Designing a nanobody against a plant glycosyltransferase

The target is a glycosyltransferase, a sugar-transferring enzyme, from the asterid plants, and its sequence may represent only one domain. The binding site combines strands, neighbouring loops and helical surface, with charged side chains surrounding hydrophobic ones.

The target sequence is: MTISRQGKKQKVLMFPWLGHGHISPFLELAKKLNNTNLFDIYLCSTPANVSSIKKPLANDGSLAVRFIELHLRELPDLPPHLHTTNGLPLHLMPTLKKAFDKASPKFSRILEELQPDLLIYDLIQH

The starting nanobody, of 114 residues, is: QVQLVESGGGLVQVGGSLRLSCVVSGSVRSLLSMGWYRQAPGKRREMVADIFLTGTKNYAGSVKGRFTISRDNAKKTSYLQMNNVKPEDTGVYYCRLITRDDYWGQGTQVTVSS

Folding the sequences together gives this model.
């Protein structure tokens, strides 16, 4: 028996847009996939979003998803706590999108290290 | 070729502490995404903690606040500090290198006695 076949689960990386309305459906899907016991599920978002997601899940005895933080570059008008669409002033939305786009190399590094079998992501509309 | 070797397991009293180590050898990057899993007899292997190259740490709810995962990239080593251990923490603890190829250690036994 080769060591690579025993206990292998497929890796799913979820990369939603940075708002609660985009993240919540991914979390619901993650719960369903986790119940099959066939997948290791990872969700990548900013520290601001990860911390706000983890608080509601703190008392859940079943961790449905593992988080990977993506650290965006700080911009003068966009400190780390604003690396989310939740509560973001509308005039800063283009700035957030710019910071998100500039994080491509960091996201590529995550893909290279994790080598997920499946990537599920949003197209950025705003 | 990559190998993972766990150490630090053994017998520990309820409420006590134990520190597990996992040394990675072979051709690996200096920044490592690593995990710790455990398996009690007759149960599925479950995630305990992981630490990603980004620095993000995740913990199972059952160990949050009691266990701490860390790593030393220079030594290619991951640590699991187990504090205030409980009987339900008994099991075989495995380290995992989280990469394209799923590398696992052979496991180290932790037994919590009263």
């Amino acid at each position: 028996m080769t060591i690579s076949r025993q206990g292998k689960k497929q890796k799913v990386l979820m990369f939603p847009w940075l708002g609660h309305g985009h993240i919540s459906p991914f979390l619901e899907l993650a719960k369903k996939l986790n119940n099959t016991n066939l997948f290791d599920i990872y969700l990548c978002s900013t520290p601001a979003n990860v911390s706000s997601i983890k608080k509601p899940l703190a008392n859940d005895g079943s961790l449905a998803v593992r988080f990977i933080e993506l650290h965006l570059r700080e911009l003068p008008d966009l400190p780390p706590h604003l690396h989310t669409t939740n509560g973001l002033p509308l005039h800063l939305m283009p700035t957030l999108k710019k910071a998100f786009d500039k994080a491509s190399p960091k996201f590529s590094r995550i893909l290279e290290e994790l080598q997920p079998d499946l990537l599920i992501y949003d197209l950025i509309q705003h | 070729q990559v190998q993972l070797v766990e150490s630090g397991g053994g017998l520990v009293q309820v409420g006590g502490s134990l520190r597990l180590s996992c040394v990675v050898s072979g051709s690996v990057r200096s920044l490592l995404s690593m995990g710790w899993y455990r398996q009690a007899p007759g149960k599925r292997r479950e995630m305990v903690a992981d630490i990603f190259l980004t620095g993000t740490k995740n913990y199972a709810g059952s160990v949050k606040g009691r266990f701490t995962i860390s790593r030393d990239n220079a030594k290619k080593t991951s640590y699991l500090q187990m504090n205030n251990v409980k009987p339900e923490d008994t099991g075989v603890y495995y380290c995992r290198l989280i990469t394209r190829d799923d590398y696992w250690g052979q496991g180290t036994q932790v037994t919590v006695s009263s």

Residues are numbered sequentially along each chain, not by an antibody scheme. All structures and binding effects here are inferred by computation, not observed in experiments.

At the start, the binder's CDR2 loop lies along the target's R66 to E69 strand, CDR1 reaches the helix bearing target E113, and CDR3 meets target K11, D40 and Q115. Each step edits the best design so far, called the parent, and is compared with it.

Is the K57W variant predicted to strengthen or weaken binding to the target? It is predicted to weaken it. In the parent, CDR2's K57 hydrogen-bonds through its backbone to target K54, while the variant has no reliable placement. Tryptophan keeps that backbone, so the contact alone does not explain the loss, and the edit is dropped.

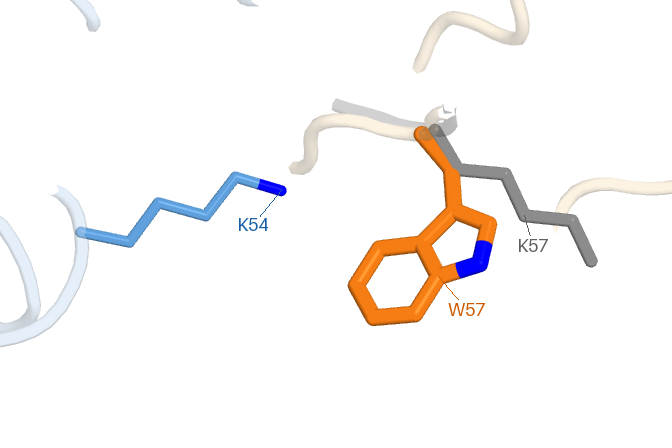
K57W beside target K54, with the old side chain gray, the new one orange and target residues blue. Dashes in these pictures mark polar contacts in a single prediction; some don't hold up in repeat predictions, and the text doesn't count them.

In the computational model, does Y59A+R100S tighten or loosen the complex? It loosens it greatly. Y59 in CDR2 grazes target L63, and R100 in CDR3 rests against target Q115. Shortening both may remove useful surface, but the variant's position is uncertain and their shares cannot be separated.

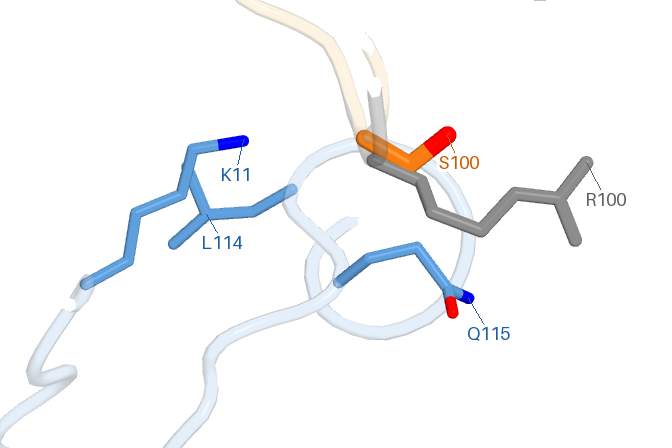
R100S with target K11, L114 and Q115.

Would L53K+R100K tighten or loosen the predicted grip? Neither, likely, so the parent stays. In CDR2, K53 replaces leucine's contact with target E113 by a salt bridge, but sits near the like-charged target R109. K100 still leans on target Q115. Binder S30 and L32 gain contact with E113, while R29 loses its bridge there and T54 and T56 lose some packing, so the changes may cancel.

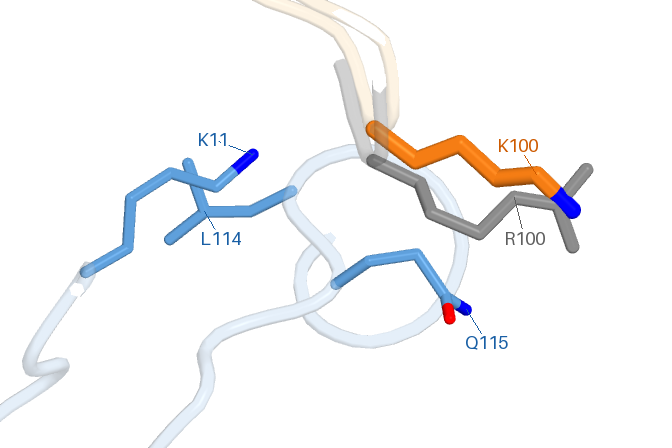
R100K with target K11, L114 and Q115.

Is D50N+T56S predicted to strengthen or weaken binding? It is predicted to weaken it sharply, leaving no dependable pose. In CDR2, D50 forms a salt bridge with target R66, while T56 lies against target F67, I68 and E69 and hydrogen-bonds to E69's backbone. The edits remove a charge and a methyl group, and either could matter.

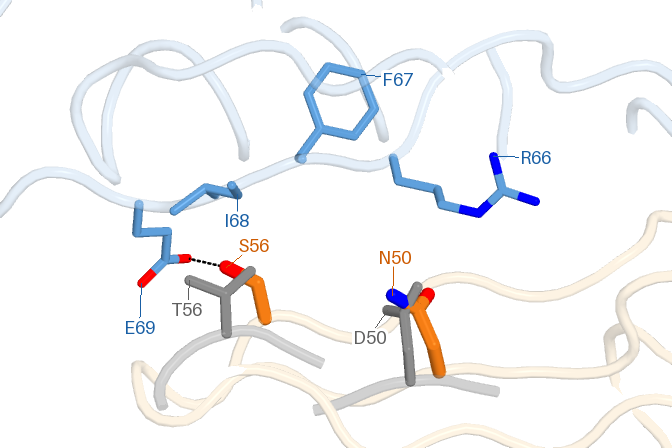
T56S and D50N with target R66, F67, I68 and E69.

In the model, does R29N+F52D tighten or loosen the complex? It loosens it greatly, and the docking becomes uncertain. CDR1's R29 pairs with target E113, and CDR2's F52 covers target Y42 and I68. Aspartate against that hydrophobic patch would be costly to strip of water, a plausible cause that this pair cannot isolate.

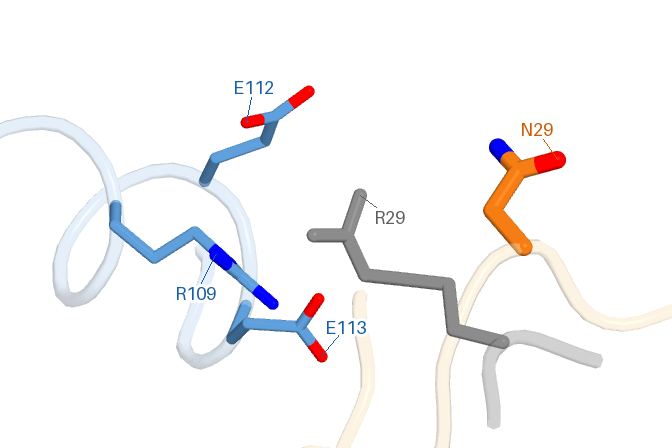
R29N, laid onto the parent's pose, with target R109, E112 and E113.

Would R29K+D102A tighten or loosen the predicted grip? Loosen it. Lysine keeps the charge R29 offers target E113, but alanine cannot reproduce the salt bridge from CDR3's D102 to target K11. Without a trustworthy pose, it is unclear which change matters.

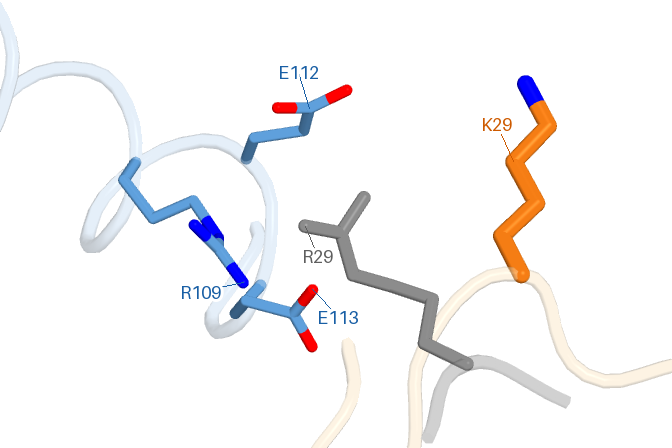
R29K, laid onto the parent's pose, with target R109, E112 and E113.

Is R96T+I98H predicted to strengthen or weaken binding? It is predicted to weaken it severely. In CDR3, R96 bridges to target D40 despite the positive target K11 and R66 nearby, and I98 brushes target Y42, E113 and L114. The variant cannot be placed reliably; losing the bridge and adding a polar ring may both contribute.

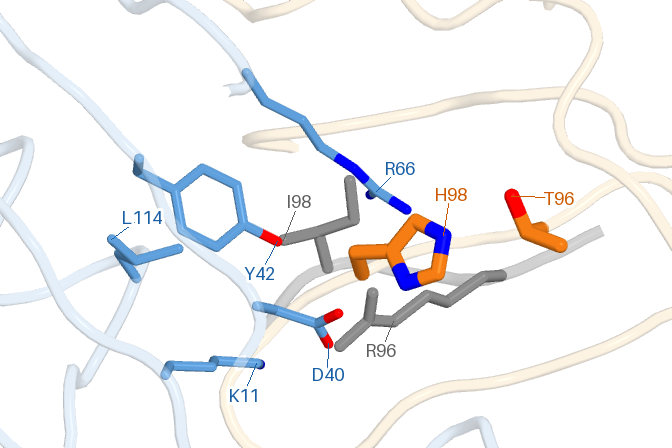
I98H and R96T with target K11, D40, Y42, R66 and L114.

In the model, does D50N alone tighten or loosen the complex? It loosens it greatly, with no clear pose remaining. Asparagine is nearly aspartate's shape but is neutral, which points to the charge pairing with target R66 as important. This edit could by itself account for the D50N+T56S result.

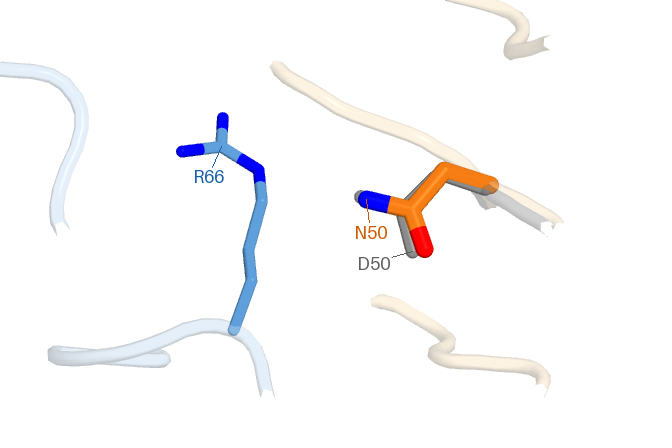
D50N, laid onto the parent's pose, with target R66.

Would T56N+R96L tighten or loosen the predicted grip? Loosen it by a wide margin. Asparagine lacks the branched shape T56 sets against the target strand, and leucine cannot pair with target D40. Either may be responsible, and the new contacts are unresolved.

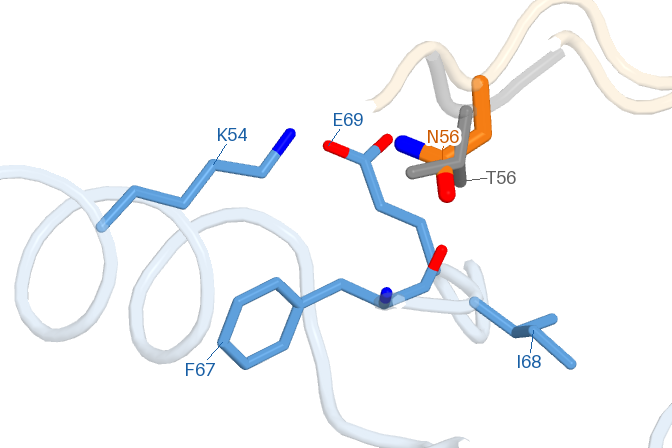
T56N with target K54, F67, I68 and E69.

Is D50E predicted to strengthen or weaken binding? It is predicted to weaken it, though less than D50N. Glutamate keeps the charge facing target R66 but is one carbon longer. Its placement is uncertain, yet the two substitutions suggest that both charge and reach matter here.

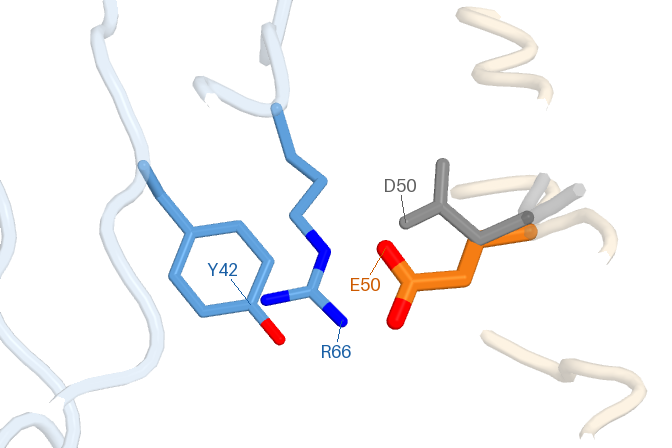
D50E with target Y42 and R66.

In the model, does N58E+I98V tighten or loosen the complex? It loosens it greatly, and no pose is convincing. CDR2's N58 lies against target R66 and hydrogen-bonds to the backbone of target F67. Glutamate might seem to suit the arginine, but it lacks asparagine's hydrogen-bond donor. Valine also trims I98, so the cause stays open.

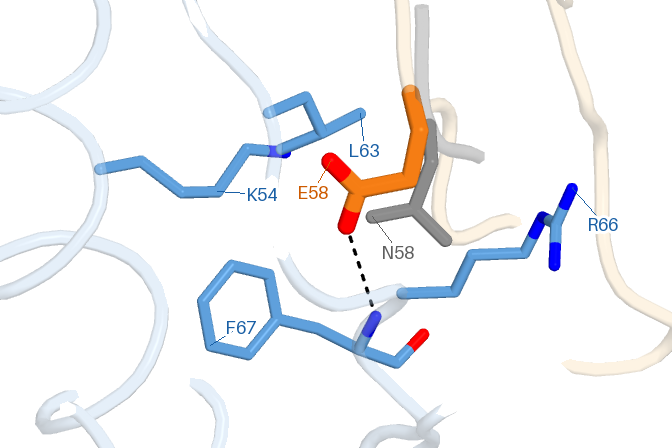
N58E with target K54, L63, R66 and F67.

Would R29Y+T56S tighten or loosen the predicted grip? Loosen it. Tyrosine cannot form R29's salt bridge to target E113, and serine keeps T56's hydroxyl but offers the strand less surface. The variant's orientation is in doubt, and neither edit can be singled out.

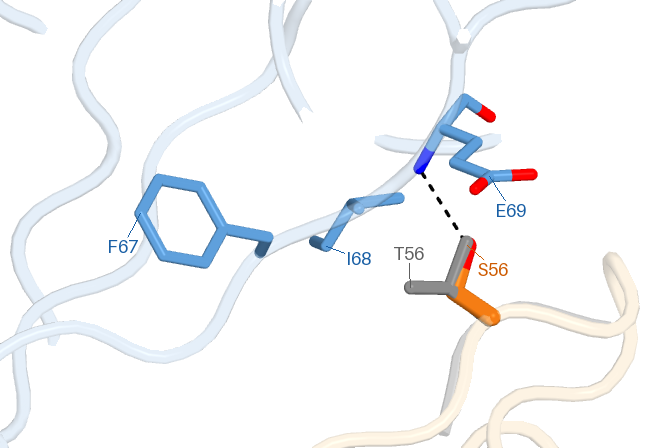
T56S with target F67, I68 and E69.

Is F52M predicted to strengthen or weaken binding? It is predicted to strengthen it, and this variant becomes the parent. Methionine touches target Y42 and I68 just as phenylalanine does, so its flexible hydrophobic chain may simply fit better than a rigid ring. The gain comes even though binder D102 now approaches the like-charged target D40.

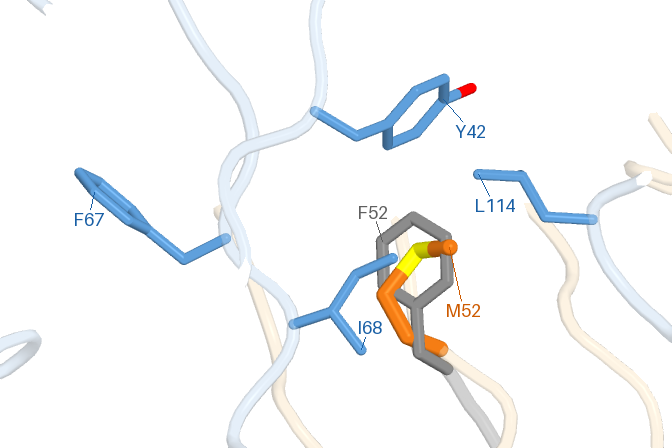
F52M with target Y42, F67, I68 and L114.

In the model, does S33D+M52F tighten or loosen the complex? It loosens it greatly, leaving the pose unsettled. M52F undoes the previous gain at target Y42 and I68, while CDR1's S33 has no lasting target contact to lose. The size of the drop suggests that aspartate adds a cost, perhaps by bringing negative charge toward target E113.

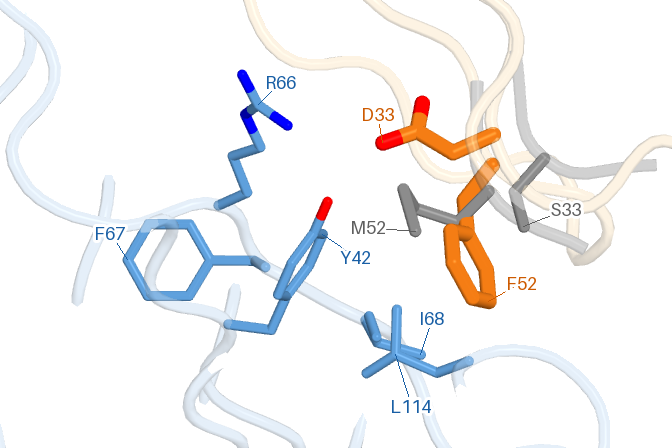
M52F and S33D with target Y42, R66, F67, I68 and L114.

Would L32F+M34L tighten or loosen the predicted grip? Tighten it, and both edits are carried forward. Neither CDR1 position contacts the target consistently, before or after. Binder D102 no longer sits close to target D40, and the loop may be better supported internally, but direct contacts do not explain the gain.

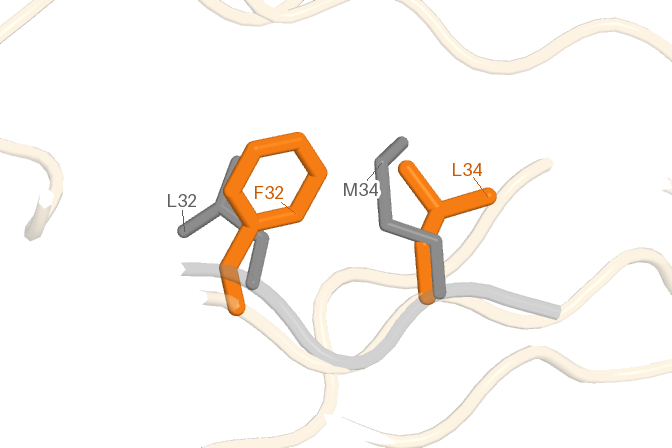
L32F and M34L, with no target residue close enough to be drawn.

Is R29S+S33N predicted to strengthen or weaken binding? It is predicted to strengthen it, giving a new parent. R29, which by now bridges to target E112 and E113, gives way to a serine that hydrogen-bonds to target R109 and E113. N33 comes into light contact with target E113 and L114, while binder T54 loses contact with target I68. A small neutral side chain may suit this helix of mixed charge, although the two edits share the credit.

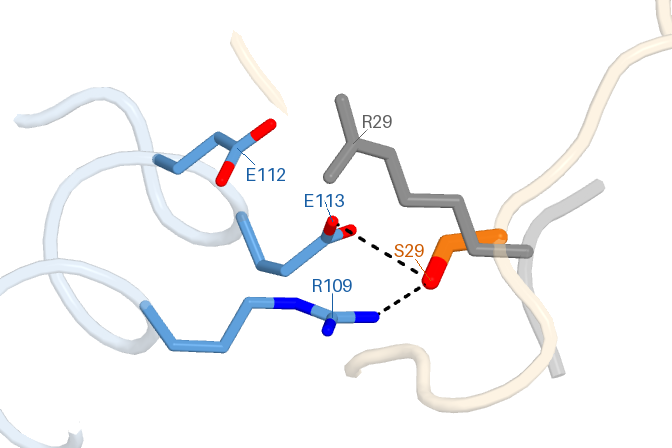
R29S with target R109, E112 and E113.

In the model, does L31T tighten or loosen the complex? Neither; the modelled binding is about the same, and the edit is not kept. CDR1's L31 skims target R109 and E113. Threonine hydrogen-bonds to R109, but binder S29 loses its own bond to that arginine, apparently an even exchange.

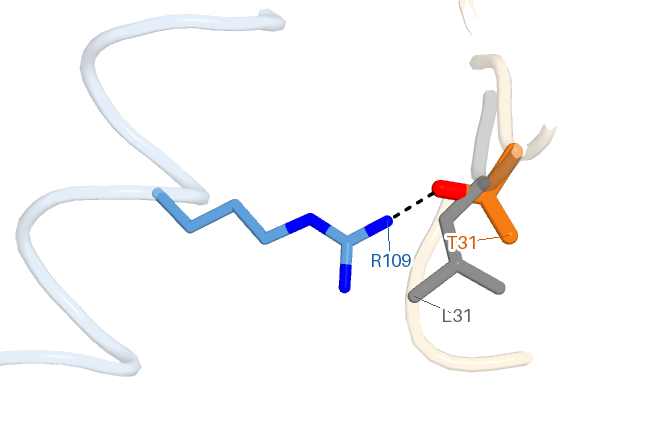
L31T with target R109.

Would S30A tighten or loosen the predicted grip? Neither, likely, and the parent stands. CDR1's S30 only grazes target R109, and alanine makes no regular contact. Binder S29 loses its bond to R109 while binder T54 gains a backbone bond to target H71, so the hydroxyl at position 30 seems dispensable.

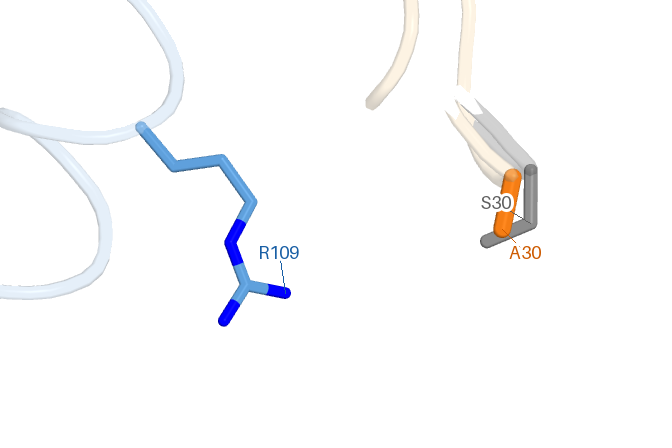
S30A with target R109.

Is T54G+R96F predicted to strengthen or weaken binding? It is predicted to weaken it sharply. Glycine gives up CDR2 T54's bond to the backbone of target E69 and its contact with target E69 and I110, making a backbone bond to target H71 instead. F96 loses the bridge to target D40. Binder S29 also loses its bonds to the helix, though S30 gains one to target E113. The losses probably outweigh the replacements, but cannot be apportioned between the edits.

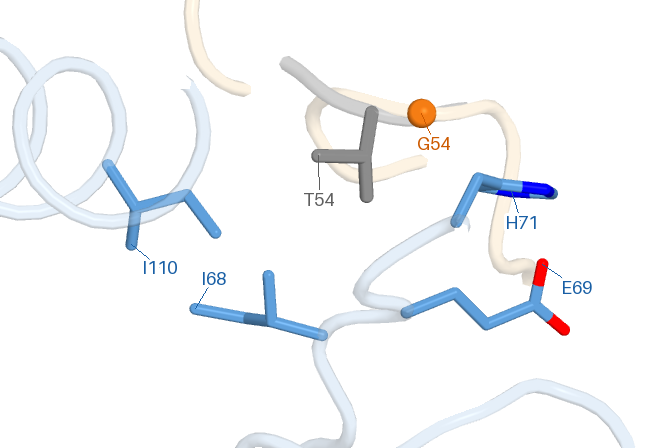
T54G with target I68, E69, H71 and I110.

The best design carries R29S+L32F+S33N+M34L+F52M. It is predicted to bind far better than the start, with a confidently modelled interface.

Its sequence is: QVQLVESGGGLVQVGGSLRLSCVVSGSVSSLFNLGWYRQAPGKRREMVADIMLTGTKNYAGSVKGRFTISRDNAKKTSYLQMNNVKPEDTGVYYCRLITRDDYWGQGTQVTVSS

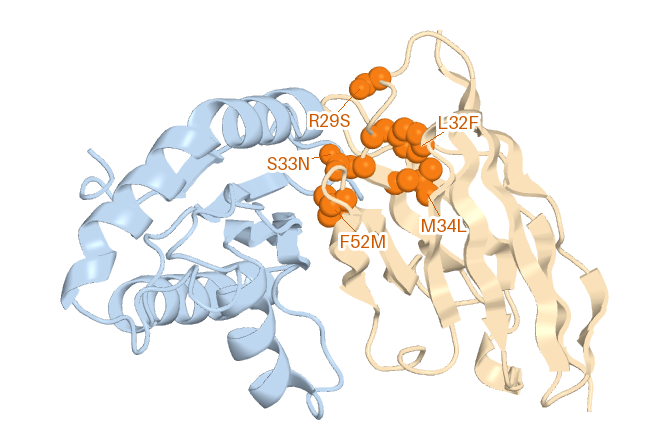
The final complex, with the target pale blue, the binder pale orange and side chains that differ from the start as orange spheres.

The predictions favor a binder anchored along the target's R66 to E69 strand. The clearest preferences, from single edits, are a short acidic side chain at binder position 50 for target R66, methionine at 52 over target Y42 and I68, and lysine over tryptophan at 57. Framework Y37 and M47 also meet R66, though neither is tested.

On evidence from paired edits, the predictions favor keeping binder T54, T56 and N58, which hydrogen-bond to the strand's backbone, and R96 opposite target D40. Near target R109 and E113, they favor the small polar combination of S29 and N33, with F32 and L34 behind it, while positions 30, 31, 53 and 100 tolerate some change. They disfavor neutralizing or lengthening D50 and, less certainly, placing aspartate at 33 or 52 or removing the positive charge at 96.